Changes to a minibinder against a Sulfitobacter resolvase domain

The target is the N-terminal domain of a resolvase from Sulfitobacter.

Target sequence: MPAYLISYSTATEQTRADLDEFMDVLGAVPLGECLCGLEMNLGLDAFRDWLTSQLEECDALVVIELRPRFKQSSQNLSREAVAWLEEMLKPRAV

Starting binder: NDEERERIRRRLRILRNLMRRLARAIENGADPEVLRYFLKSFMAKFRKLKEHFHDDDLDEEIKREMKELQKEMEEFLDEIEEKLKQ

Predicted starting complex, target first:
């Protein structure tokens, strides 16, 4: 199942709050103030298109699809965030 | 108690607001496959909310609101599934 890193920066606080609630309901894990991780069975293009439709033209968005064996380094993250990153980047047996 | 009831009401309000956003999206021509995925995720969250709280922790107003939200979610899913068959 695909895993994503998502970051968004919005001019309007209400837009930020609405997206934060949306991500939380989808089960996103906070990784930082403006960064979350989400595992979901929806392709990158469809997910980006949805997120873009919820943003204004001046808002910023980055979505990165994670792959097993990607390298990462982190400091001062919650235990939940570290566990999530380790699980998503863990090598697959096959 | 009053804190648990307020927490439940807040979670129900959040889910209802997100449902409103999906309803607007389908009227504006959003992809029904994408909407179905999000709706199923919302329904799973709602189910966990119901399982987390015992019936004796809920007053009749909250129980009514949960039944109404569940019905709305099921009706919206039927609408989405119908669009996918077209």
């Amino acid at each position: 199942m695909p895993a994503y890193l998502i970051s968004y920066s919005t001019a309007t606080e209400q837009t930020r709050a609405d997206l934060d609630e949306f991500m939380d309901v989808l089960g996103a894990v906070p990784l930082g103030e403006c960064l979350c991780g989400l595992e979901m069975n929806l392709g990158l293009d469809a997910f980006r298109d949805w997120l873009t439709s919820q943003l204004e033209e001046c808002d910023a968005l980055v979505v990165i699809e994670l792959r097993p064996r990607f390298k990462q380094s982190s400091q001062n993250l919650s235990r939940e965030a570290v566990a999530w990153l380790e699980e998503m980047l863990k090598p697959r047996a096959v | 108690n009053d804190e648990e009831r307020e927490r439940i009401r807040r979670r129900l309000r959040i889910l209802r607001n997100l449902m409103r956003r999906l309803a607007r999206a389908i009227e504006n021509g959003a992809d029904p496959e994408v909407l179905r995925y999000f709706l199923k995720s919302f329904m799973a969250k709602f189910r966990k909310l119901k399982e987390h709280f015992h019936d004796d922790d809920l007053d009749e107003e909250i129980k009514r609101e949960m039944k109404e939200l569940q019905k709305e979610m099921e009706e919206f899913l039927d609408e989405i599934e119908e669009k996918l068959k077209q």

All structures and outcomes here come from computer predictions of the interface, not from measurement.

The first mutant carries A25→P in binder helix 1 and L35→W in helix 2, where both old residues rest against target W50. With these changes, predicted affinity falls far below that of the starting binder, which remains the working design. No reliable complex emerges. Proline may break the helix, or tryptophan may crowd target W50.

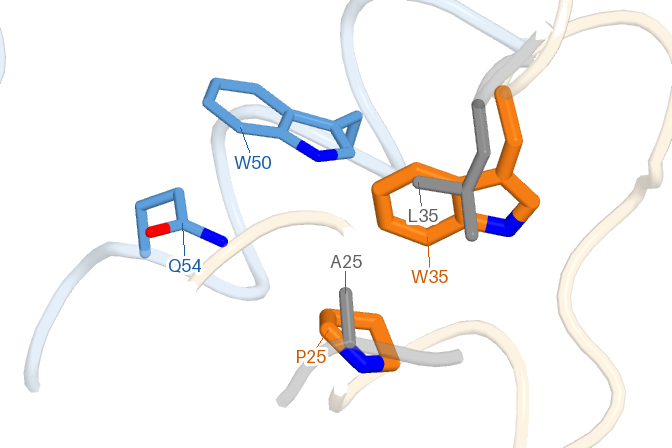
L35→W and A25→P near target W50 and Q54, with old side chains gray, new ones orange and target residues blue. Throughout, dashed lines are the polar contacts of just the one model drawn; the text follows the consensus of the predictions, so the two can differ.

Next, L18→I and F42→Y alter two residues that each touch target F22 and V25. The predicted affinity they confer trails that of the working design. The binder's placement is uncertain, but this nonpolar patch may disfavor isoleucine's branching or tyrosine's hydroxyl.

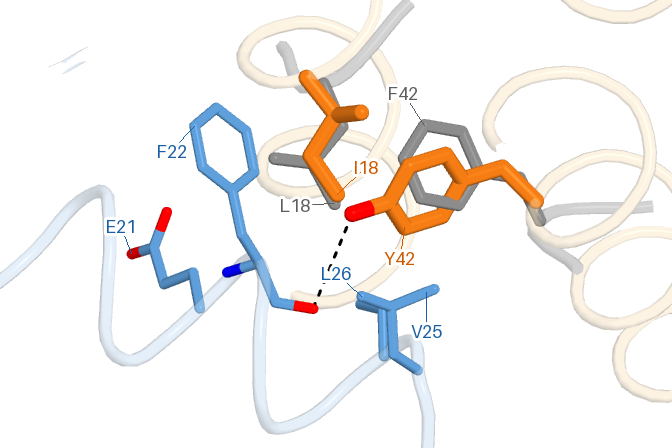
L18→I and F42→Y with target E21, F22, V25 and L26.

In helix 2, S41→I replaces a serine that grazes target L26, and K45→R a lysine lying against target V25. The predicted binding verdict is favorable, and this mutant becomes the working design. Binder I41 now packs against target L26, while R45 keeps the V25 contact and hydrogen-bonds to the target backbone at D24 and V25. Binder Y37 gains target L42, and binder L15 loses target V25. Both the added nonpolar surface and the hydrogen bonds plausibly help, though their shares cannot be separated.

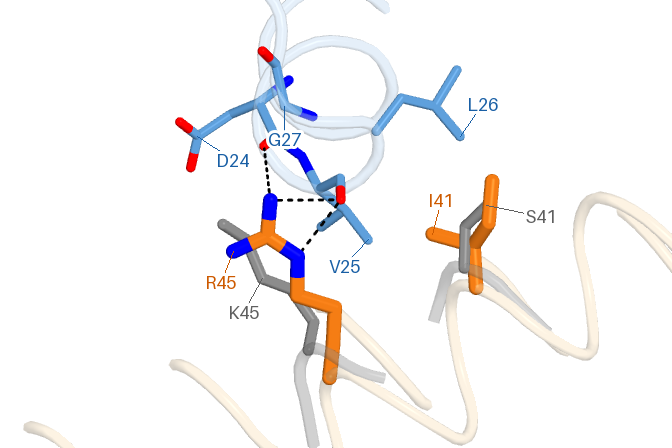
K45→R and S41→I with target D24, V25, L26 and G27.

L22→Y and L35→F put aromatic rings in place of two leucines touching target W50. This mutant is predicted to be a far worse binder than the working design. It has no dependable bound arrangement, perhaps because there is too little room for the rings beside the tryptophan.

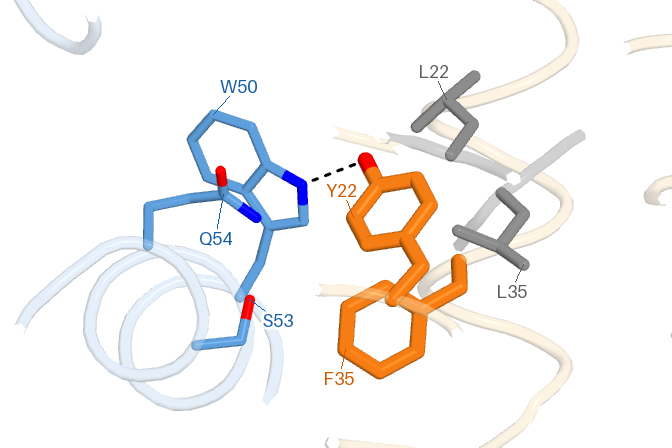
L35→F and L22→Y with target W50, S53 and Q54.

M19→R changes a helix 1 residue with no consistent target contact. Assessed by prediction, the mutant performs like the working design and is not kept. Arginine finds no partner either, although binder L15 regains target V25.

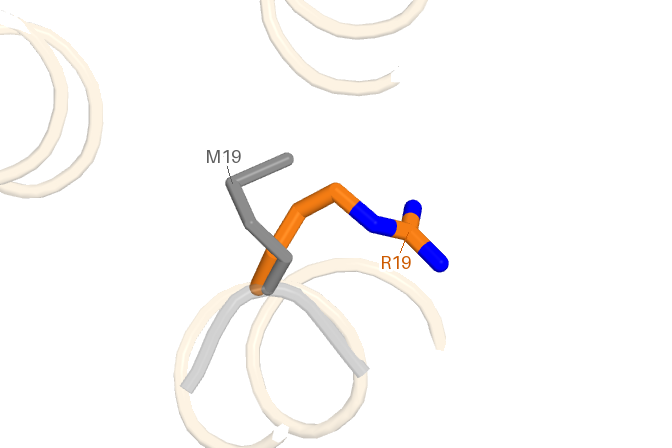
M19→R, with no target residue near enough to draw.

R21→N removes an arginine that lies against target D18, forms a salt bridge with it and hydrogen-bonds to target Q54. If the binder undergoes this change, its complex is expected to form far less readily. No trustworthy bound structure results. Asparagine is short and neutral, so losing the reach and charge that suit target D18 is a likely cause.

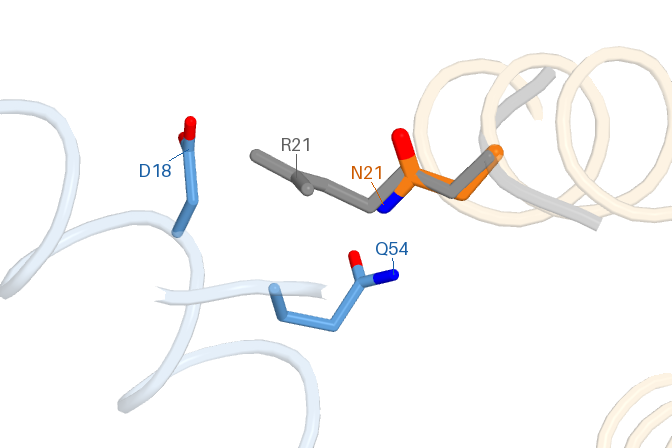
R21→N, laid onto the working design's pose, with target D18 and Q54.

R21→K revisits that partner of target D18 and Q54, alongside E6→R, R16→K and L84→I at positions without lasting contacts. Where these changes are made, predicted affinity is roughly preserved, and the working design stays. Binder K21 keeps the packing and salt bridge with target D18 but drops the bond to Q54, and the other three gain no contacts. The salt bridge thus seems the more important interaction.

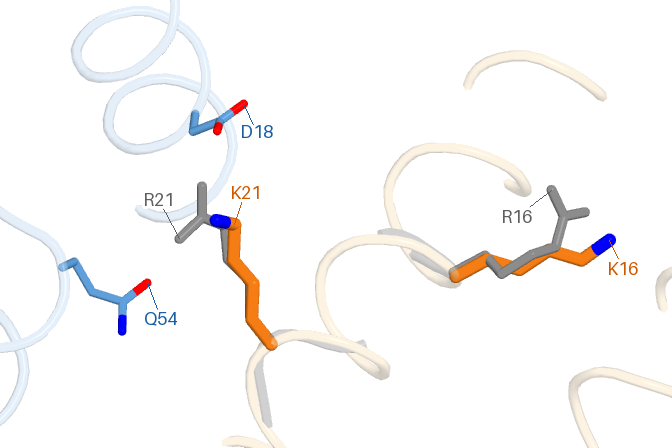
R21→K and R16→K with target D18 and Q54.

Another mutant combines R21→K with A25→G, whose alanine touches target W50, and with R11→Q and E33→D, which lie outside the contacts. The computed affinity exceeds that of the working design, and all four are carried forward. Binder K21 again pairs with target D18, G25 only brushes target W50, and binder Q11 and D33 stay unengaged. These contacts do not explain the gain, and no single change can be credited.

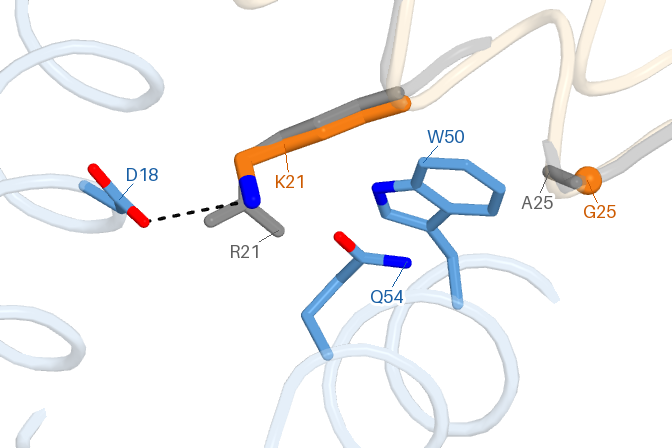
R21→K and A25→G with target D18, W50 and Q54.

L22→V shortens a leucine on target W50, and F42→G removes a ring from target F22 and V25. For this pair, the predicted verdict is unfavorable. Neither new residue holds a contact, and the lost nonpolar packing probably accounts for the decline. Binder K21 shifts its packing from target D18 to F22, and binder R13 and N17 gain polar links to target E21, apparently without compensating.

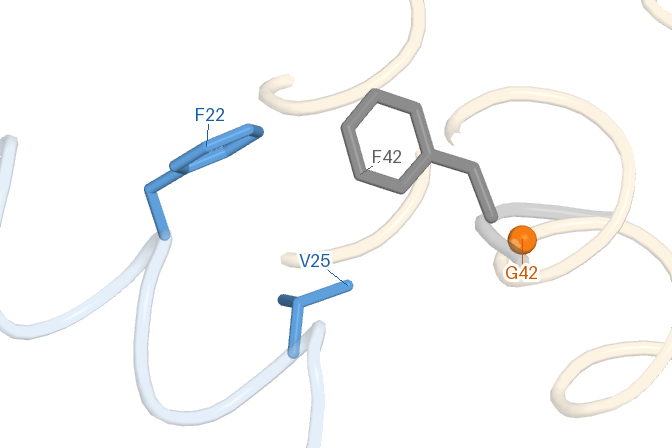
F42→G with target F22 and V25.

H52→E changes a helix 2 residue that does not regularly meet the target. The mutant is a better predicted binder than the working design and replaces it. Binder E52 makes no stable contact either, but binder N17 now hydrogen-bonds to target D18. The benefit is presumably indirect, perhaps through charge or a small shift of the helices.

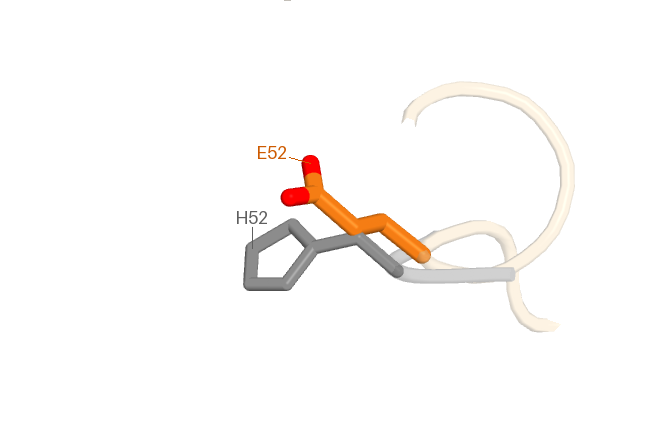
H52→E, with no target residue within drawing range.

K21→D, V34→L, Y37→N and R45→N come together. On the target, the lysine pairs with D18, the valine touches L42, the tyrosine covers loop residues M40 to L42, and the arginine bonds to the backbone of D24 and V25. As modelled, the mutant greatly underperforms the working design and cannot be placed reliably. Aspartate may repel target D18, and the asparagines may be too short to keep the old contacts.

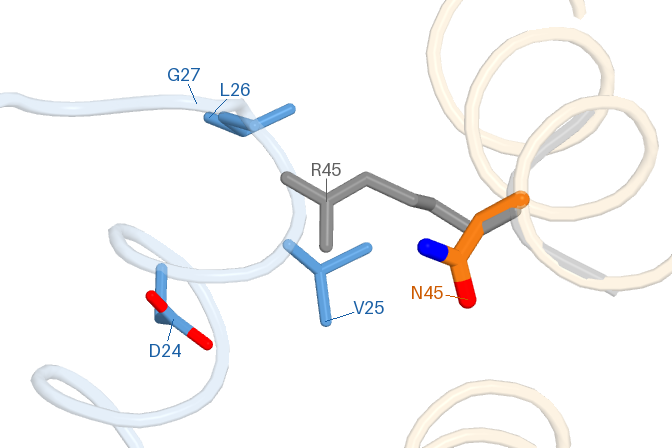
R45→N, laid onto the working design's pose, with target D24, V25, L26 and G27.

V34→T alters the valine on target L42, and K40→N a lysine without a regular partner. With both changes, the complex is expected to form about as readily, and neither is kept. Binder T34 only skims target L42, A46 and W50, while binder N40 stays free. Close packing at position 34 appears dispensable.

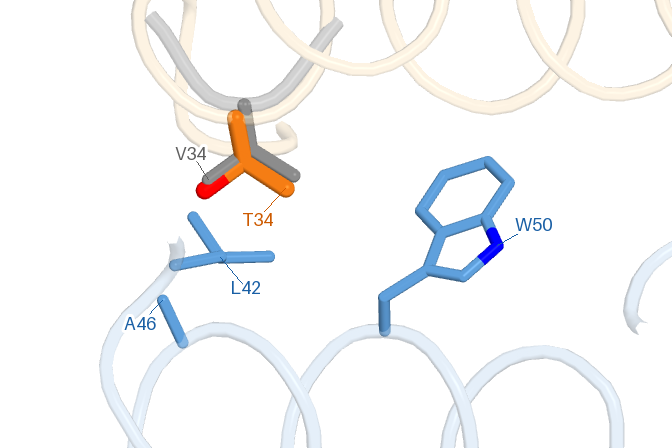
V34→T with target L42, A46 and W50.

Q70→E and D78→K sit in helix 3, where neither old residue engages the target. Predicted affinity holds about level, leaving the working design unchanged. The new residues also stay clear, and a salt bridge appears between binder R45 and target D24 without evident benefit.

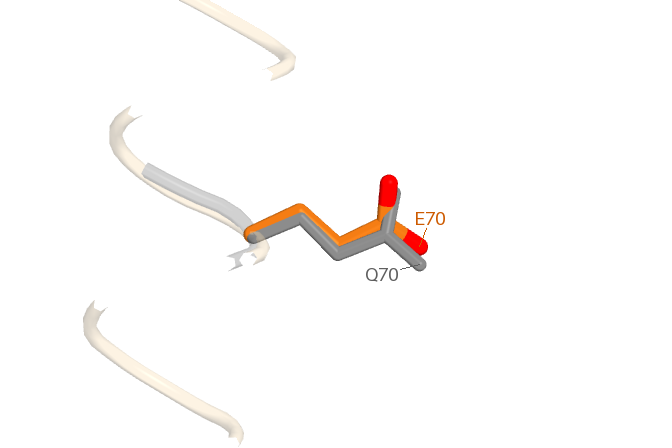
Q70→E, with no target residue close enough to show.

The following mutant has I14→R, K21→R, I41→K and F42→M. The old residues touch target E21, D18, L26 and the F22/V25 pair, respectively. The predicted affinity trails that of the working design. Binder R14 and K41 keep their positions' contacts, and R21 additionally reaches target T15, F22 and Q54. However, M42 scarcely meets target F22 and V25, and binder L18 trades target V25 for D18 and E21. Poorer cover of the nonpolar patch may outweigh the added contacts.

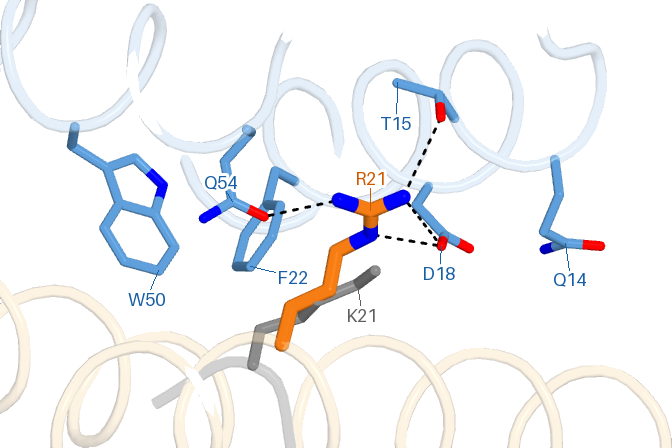
K21→R with target Q14, T15, D18, F22, W50 and Q54.

R64→K swaps basic residues at a helix 3 position outside the interface. The computed binding verdict is neutral, and the change is dropped. Lysine keeps the charge and likewise has no target partner, which fits that result.

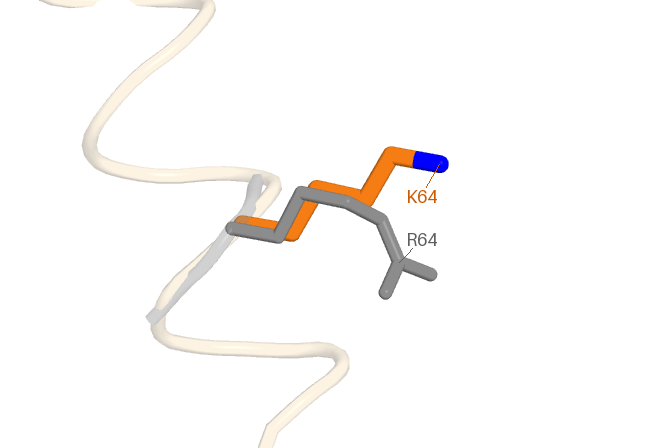
R64→K, with no target residue nearby to draw.

L18→V changes a contact with target F22 and V25, and F38→Y one with target F22, L26, L42 and W50. They come with D2→P and D55→K, at positions lacking contacts. This mutant is predicted to bind far worse than the working design. Binder V18 and Y38 keep their partners, Y38 adds target M40, and binder N17 moves its hydrogen bond from target D18 to E21. The contacts do not explain so large a loss, though burying a hydroxyl among nonpolar residues could contribute.

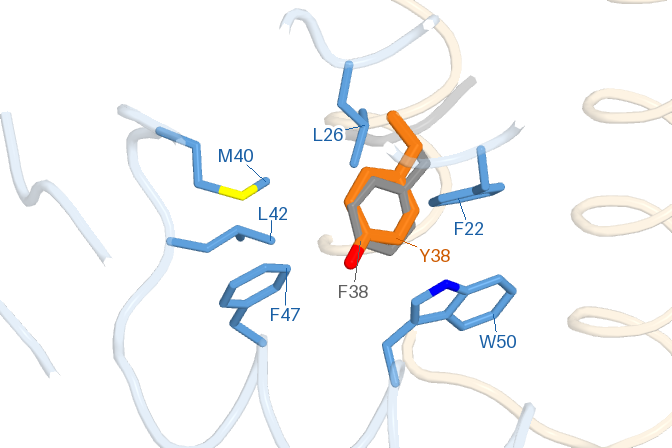
F38→Y with target F22, L26, M40, L42, F47 and W50.

F38→Y, in that same nonpolar site, is also tried with R13→K, I14→N and N17→I. Binder R13 grazes target E21, I14 rests against it, and N17 bonds to target D18. In the prediction, this mutant severely underperforms the working design, and its position on the target is unresolved. The hydroxyl is again a suspect, but isoleucine also cannot make asparagine's side-chain hydrogen bond, so the cause remains open.

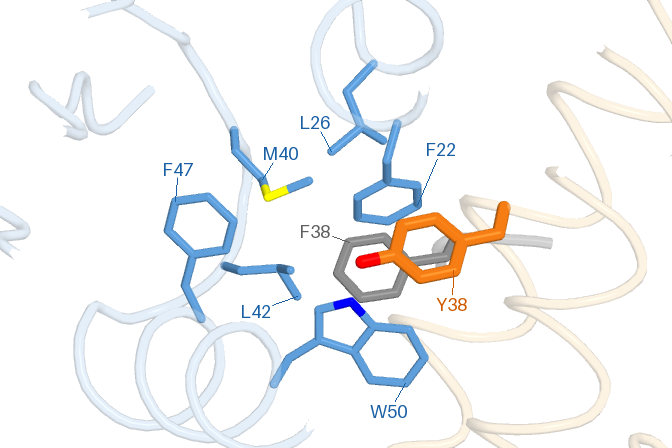
F38→Y in this mutant, with target F22, L26, M40, L42, F47 and W50.

The best design overall carries R11→Q, R21→K, A25→G, E33→D, S41→I, K45→R and H52→E. It is predicted to bind far better than the starting binder, with a confidently modelled interface.

Final binder: NDEERERIRRQLRILRNLMRKLARGIENGADPDVLRYFLKIFMARFRKLKEEFHDDDLDEEIKREMKELQKEMEEFLDEIEEKLKQ

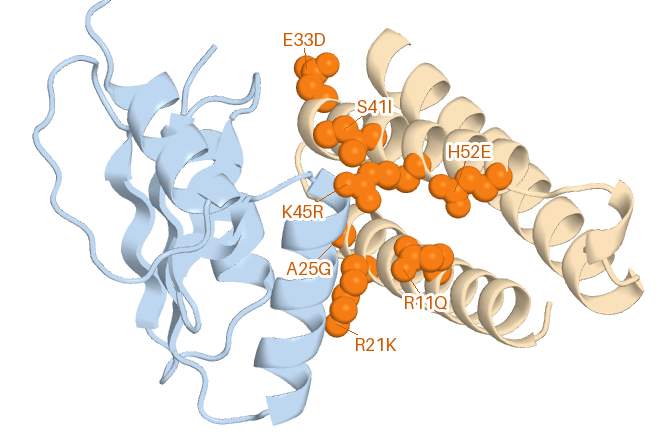
The whole final complex, with the target pale blue, the binder pale orange and side chains that differ from the start as orange spheres.

Against this target, the predictions favor two helices that cover its nonpolar F22, V25, L26, L42 and W50. On the binder, that means leucines at 18, 22 and 35, phenylalanines at 38 and 42, and isoleucine at 41, with Y37 along the target's M40 to L42 loop and I14 against target E21. At the edges, they favor lysine or arginine at binder position 21 to pair with target D18, asparagine at 17 to hydrogen-bond to the same residue, and arginine at 45 to reach the target backbone. Glutamate at binder position 52 helps without direct contact, while position 34 tolerates threonine and the helix 3 changes matter little.

The predictions most clearly disfavor a short side chain without positive charge at binder position 21. Mutants with several changes also suggest avoiding proline at 25, large rings at 22 and 35, tyrosine at 38 and loss of the phenylalanine at 42, though none of these is tested alone.